# Side-chain replacements in a minibinder for a glycine zipper protein

The surface this binder covered, on a glycine zipper family protein from Marinifilaceae, was mostly helical. One stretch was rich in methionine, alanine, valine, leucine and isoleucine, and beside it lay a more polar patch of lysine, arginine and tyrosine. The 77-residue minibinder met this surface with two helices.

The target sequence: MTIHKIEERTIAEQDVKLTKAYNKLQVLIDELNKREVPENIQNTINTDIATINSFSETDKKLVKLLRKVHYKTLRLIEKELNLVTKNHYKNLYMAIGVALGVAFSASFDNNGMGLILGLAIGISVGIHFDKKAEQNGNQLNLECIC

The starting binder: SPLITAIIRLFEDALRAVRQEAENLEIELDEAEEEGPSKAEEIRRLKRLIAAAEHHMRVLREEIRKLKEERARERSQ

In silico complex, binder last:
Amino acid sequence: MTIHKIEERTIAEQDVKLTKAYNKLQVLIDELNKREVPENIQNTINTDIATINSFSETDKKLVKLLRKVHYKTLRLIEKELNLVTKNHYKNLYMAIGVALGVAFSASFDNNGMGLILGLAIGISVGIHFDKKAEQNGNQLNLECIC
Amino acid sequence: SPLITAIIRLFEDALRAVRQEAENLEIELDEAEEEGPSKAEEIRRLKRLIAAAEHHMRVLREEIRKLKEERARERSQ
Repeated sequence: MTIHKIEERTIAEQDVKLTKAYNKLQVLIDELNKREVPENIQNTINTDIATINSFSETDKKLVKLLRKVHYKTLRLIEKELNLVTKNHYKNLYMAIGVALGVAFSASFDNNGMGLILGLAIGISVGIHFDKKAEQNGNQLNLECIC
Repeated sequence: SPLITAIIRLFEDALRAVRQEAENLEIELDEAEEEGPSKAEEIRRLKRLIAAAEHHMRVLREEIRKLKEERARERSQ
């Protein structure tokens, strides 16, 4: 009972984006196989892996599929297993903080204060939740933003 | 200045996080269009906010890069 590997493909005809997307997903699969994952979640992931392994269209579409499956898998394990990667919340709240900070700066007609405040708040909130995930044993030993 | 270098690294990390969230929202949008227009419109608003944030981050990063180059020229003299 394991999550299947992505089949190897000839790299000589593939671009850097395809290699990066492949490796990101394969590393995530390898980390999930190091722990107990419920069978229904394994089956869901394996259905997506089978789609990748039977995929025969362009490399550009394959990169898009690999990125989609990677994100869907992360969303699934967070929702169902409360399981996140290292720095997940820092990166998430950093993005949210920047976006809200930009909107806030526009309201005050300020040249950058809202962006800096949003970023600082987002990082602080994110680090807090990352520490909680680590303390609760809900953290995979990998960082997926790169 | 170590402070300027740390700020540049922070903005680069933030830009990477914003770009990843934009990609995630693209996937969410594709799914939401299958469900219905109300959810898709909400996600499109979030995408526009993220795109605006990314634009402002690029402008600020370029200004910081110019300051870094100015300080490097000063130190070489």

Every structure and binding outcome here was computed, and none was measured. Each candidate was made from the best design so far, called the parent, and compared with it. All replacements were in the binder.

## Candidate 1: E28→Y

The thing to know about E28→Y is that it greatly strengthened the predicted interaction. In the binder's first helix, E28 had hydrogen-bonded to the target's Y71, rested against it, and formed a salt bridge with the target's R75. Tyrosine gave up the salt bridge but kept the hydrogen bond and lay against both residues, suggesting that a broad ring suited this patch better than a negative charge.

Other contacts shifted too. The binder's I7 and F11 reached the target's I116, for example, while the binder's E23 lost its salt bridge to R67, so the gain may not have been purely local. This candidate became the parent.

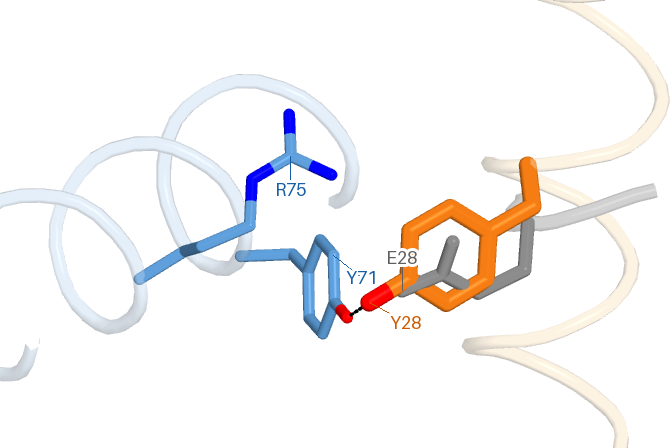
E28→Y beside the target's Y71 and R75, with the old side chain gray, the new one orange and target residues blue. The close-ups each come from a single predicted structure, whose polar contacts are dashed; the text follows the consensus of the predictions, so the two can differ.

## Candidate 2: E21→Q and E41→D

Once E21→Q and E41→D were introduced, the design was predicted to be a far weaker binder. E21, in the first helix, had only grazed the target's A95, and E41, in the second, had made no consistent contact. The candidate could not be placed reliably on the target. Those sparse contacts did not explain the loss, and neither replacement could be blamed alone. The parent stayed.

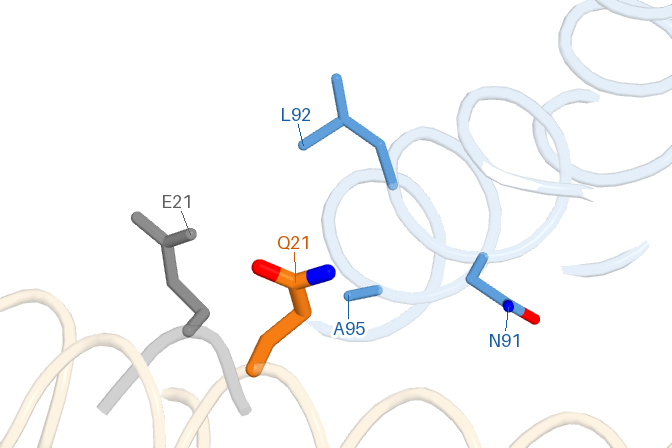
E21→Q near the target's N91, L92 and A95.

## Candidate 3: F11→Y and V59→L

With F11→Y and V59→L, the computed verdict for binding was essentially no change. Tyrosine kept the phenylalanine's contacts with the target's L115, I116 and L119, and its hydroxyl added a hydrogen bond to the backbone of G112. On the second helix, position 59 switched from the target's N111 to L115. Contacts made by the binder's I7 and E63 were lost, perhaps offsetting any gain. The pair was not kept.

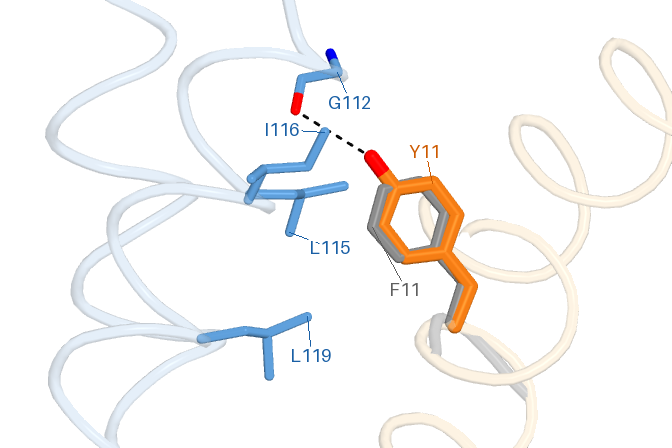
F11→Y among the target's G112, L115, I116 and L119.

## Candidate 4: E21→Q and Y28→R

The candidate carrying E21→Q and Y28→R came out ahead of the parent in predicted binding. Neutral glutamine settled against the target's A95, which glutamate had only brushed. Arginine still lay against the target's Y71, as its long chain and flat tip allow, but lost the hydrogen bond and the contact with R75.

The contacts did not clearly explain the gain, and the credit could not be divided. Still, E21→Q was evidently compatible with a good design, despite candidate 2. Both replacements passed into the new parent.

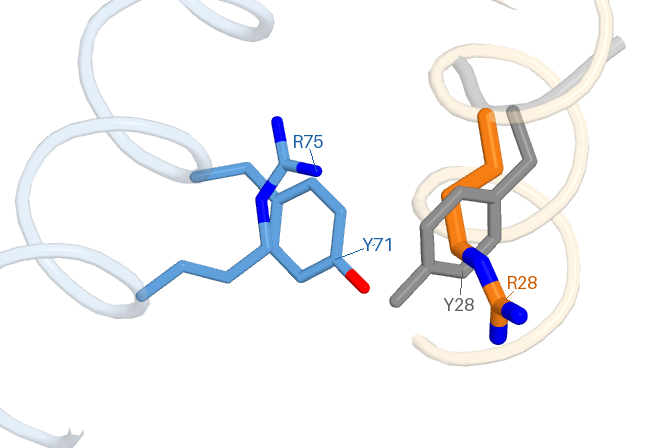
Y28→R beside the target's Y71 and R75.

## Candidate 5: D13→Q

Following D13→Q, the target was expected to be bound about as well as by the parent. Both side chains touched the target's M94 from the first helix, so that contact apparently needed no negative charge. The binder's Q21 slipped off A95 with little consequence. D13 stayed.

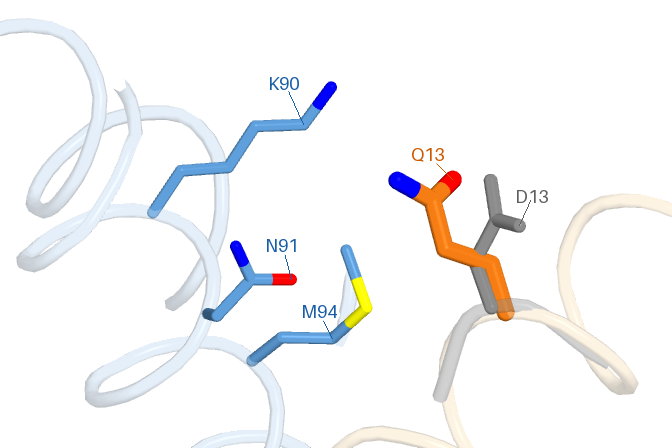
D13→Q near the target's K90, N91 and M94.

## Candidate 6: H56→N

H56→N left the modelled interaction much as it was. From the second helix, histidine had covered the target's V98, A99 and V102, whereas the smaller asparagine reached only V98. The other two contacts therefore seemed dispensable, but the parent kept its histidine.

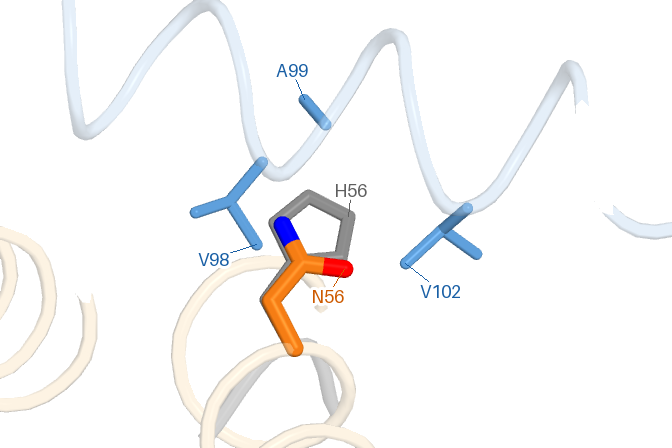
H56→N facing the target's V98, A99 and V102.

## Candidate 7: A17→V and Q20→S

Once A17→V and Q20→S were in place, the design was computed to be neither a tighter nor a weaker binder. Valine met the target's N91 and M94, as alanine had. The short serine lost glutamine's hydrogen bond to the target's K24 and scarcely reached the loop residue I145. Nearby, the binder's D13 and A14 left M94, and its V18 left A95. The thinner contacts carried no clear predicted cost, and the pair was set aside.

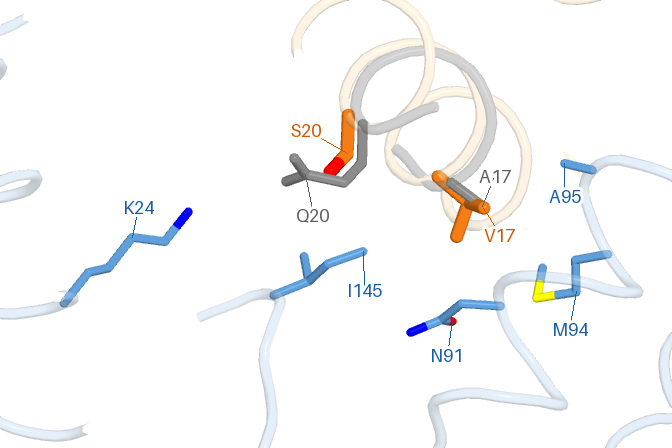
A17→V and Q20→S with the target's K24, N91, M94, A95 and I145.

## Candidate 8: I7→T and Q20→N

For I7→T and Q20→N, the predicted verdict was no real change in binding. Early in the first helix, the smaller, more polar threonine lost most of isoleucine's contact with the target's I116. Asparagine still touched the target's I145 but gave up the hydrogen bond to K24. That bond had now gone twice without an evident penalty, suggesting it contributed little. Neither replacement was kept.

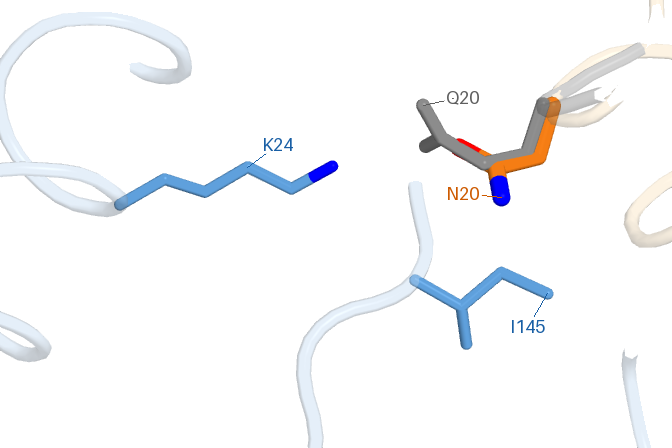
Q20→N near the target's K24 and I145.

## Candidate 9: H56→Y

When H56→Y was modelled, it came out level with the parent. The larger ring covered the same target residues, V98, A99 and V102, and found no new partner, while the binder's Q21 lost touch with A95. Extra bulk appeared to be accommodated without reward, and H56 remained.

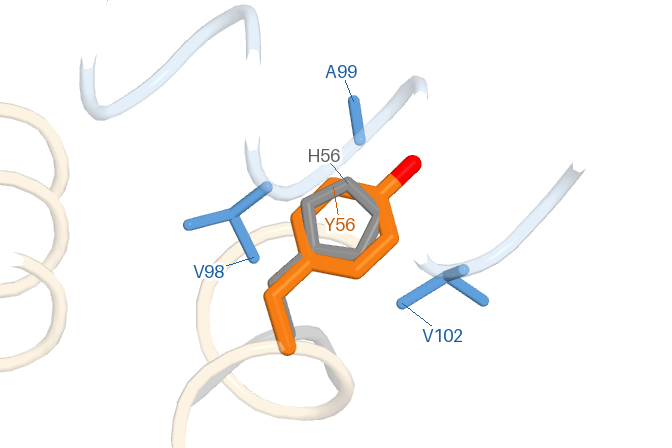
H56→Y against the target's V98, A99 and V102.

## Candidate 10: H55→I

Following H55→I, predicted binding was about as good as the parent's. This second-helix histidine had only skimmed the target's V102, and isoleucine made no lasting contact. The position probably lay too far out for a greasier side chain to help, and the replacement was dropped.

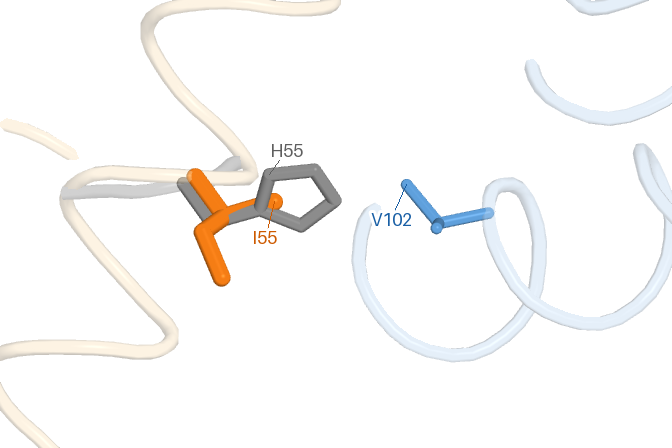
H55→I near the target's V102.

## Candidate 11: A14→R

A14→R sharply weakened the predicted interaction. The alanine had nestled between the first helix and the target's M94 and L119, and with arginine there was no trustworthy model of the complex. A long, charged side chain probably could not fit this close, nonpolar contact, although size and charge were not tested separately. A14 stayed.

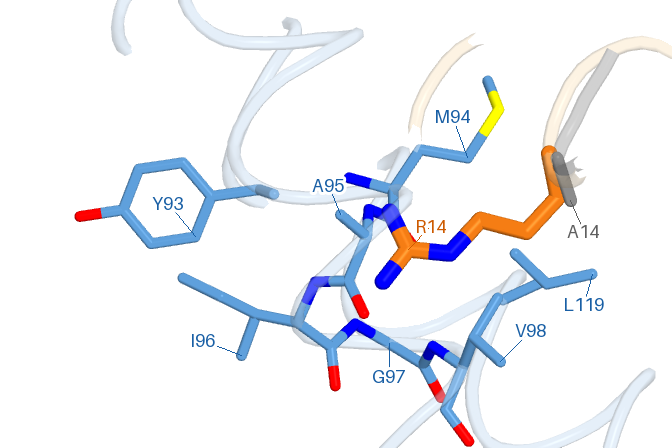
A14→R laid onto the parent's pose, among target residues including M94, A95, V98 and L119.

## Candidate 12: D13→E and E23→Q

With D13→E and E23→Q introduced, the binder was expected to hold neither more nor less tightly. The longer E13 kept its contact with the target's M94 and added a salt bridge to K90. Further along the first helix, Q23 still touched the target's R67 but could not form the salt bridge that E23 made in this parent. The two effects may have cancelled, or both may have been small. The parent was unchanged.

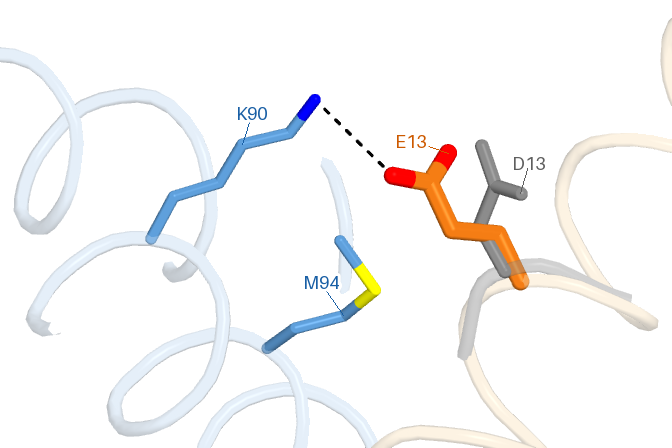
D13→E beside the target's K90 and M94.

## Candidate 13: L60→I

The modelled verdict on L60→I was no appreciable change in binding. Both isomers sat against the target's V98 and L115, so this second-helix site seemed to accept either branching pattern. The binder's E63 also gained contact with the target's G112, including a hydrogen bond to its backbone, to no clear benefit. L60 was retained.

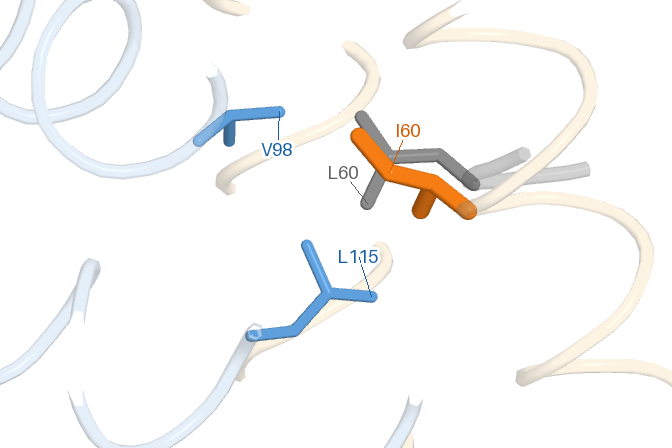
L60→I against the target's V98 and L115.

## Candidate 14: H56→F

H56→F finished level with the parent in predicted binding. Like tyrosine, phenylalanine preserved the contacts with the target's V98, A99 and V102, while the binder's Q21 came away from A95. Even a wholly nonpolar ring brought no advantage on this nonpolar surface, so histidine stayed.

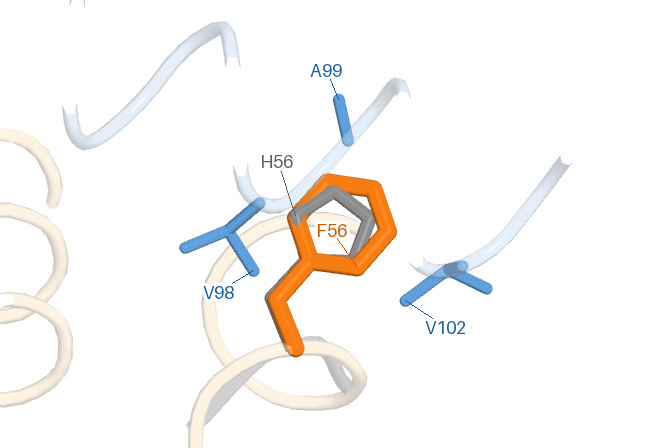
H56→F against the target's V98, A99 and V102.

## Candidate 15: R28→S

Following R28→S, the target was predicted to be bound far worse than by the parent. Arginine had lain along the target's Y71, and the serine candidate had no dependable placement. Glutamate, tyrosine and arginine had all reached that ring despite their different charges, which suggested that serine was too short. R28 stayed.

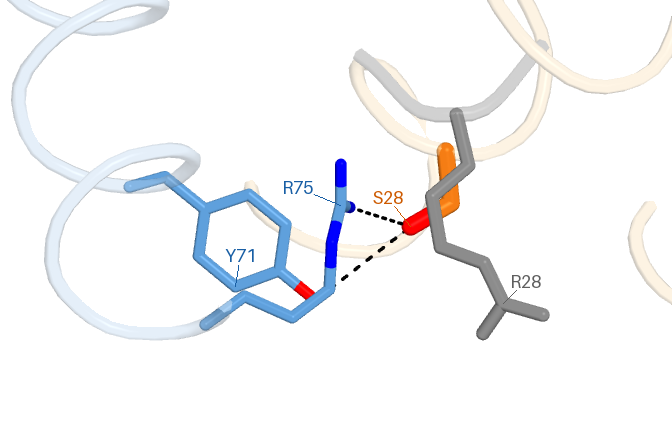
R28→S near the target's Y71 and R75.

## Candidate 16: R28→I and E63→D

Together, R28→I and E63→D greatly weakened the computed interaction. In the parent, R28 had touched the target's Y71, while E63 on the second helix had touched its N111 and L115. No convincing complex emerged with the replacements. Isoleucine, short and branched near the backbone, may have lacked the reach for Y71, but the shortening at position 63 could also have been responsible. Neither was kept.

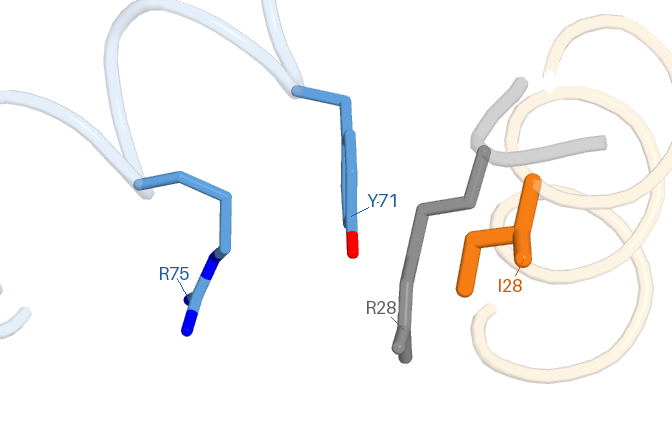
R28→I near the target's Y71 and R75.

## The final design

The best design was candidate 4, which differed from the start by E21→Q and E28→R. Its modelled interface was confident, and its predicted binding was far better than the starting binder's.

The final binder: SPLITAIIRLFEDALRAVRQQAENLEIRLDEAEEEGPSKAEEIRRLKRLIAAAEHHMRVLREEIRKLKEERARERSQ

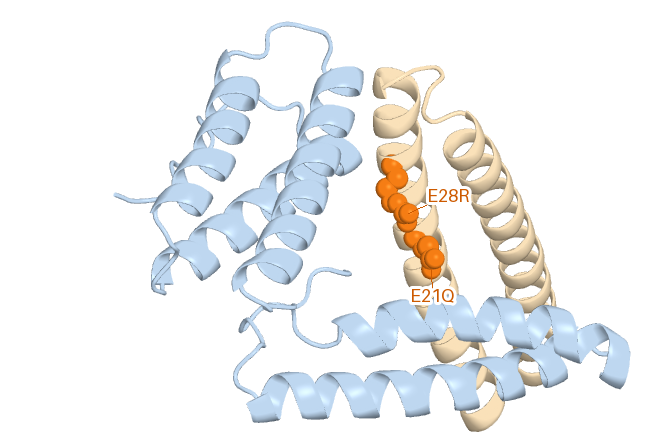
The final complex, with the target pale blue, the binder pale orange and the side chains that differ from the start shown as orange spheres.

## What this target wants from a binder

The predictions favored a long or aromatic side chain at binder position 28, lying against the target's Y71. Tyrosine far outperformed glutamate, arginine paired with Q21 did better again, and serine was the clearest thing to avoid. The binder's N24 and I27 also touched Y71, with E23 and E31 forming salt bridges to the target's R67 and R75.

On the nonpolar stretch, the models favored keeping alanine at binder position 14, against the target's M94 and L119, and avoiding arginine there. Around it, the binder's L10, F11, V18 and L60 covered the target's A95, V98, L115, I116 and L119. Tyrosine at 11 (alongside V59→L) and isoleucine at 60 were tolerated, while L10 and V18 were never varied.

Binder positions 7, 13, 17, 20, 23, 55, 56 and 59 accepted the replacements tried, some only tested in pairs, with little predicted effect. E41→D, R28→I and E63→D deserved caution, though each appeared only in a poorly performing pair. Overall, the predictions favored reach toward Y71 and a close fit beside M94 over additional hydrogen bonds or salt bridges.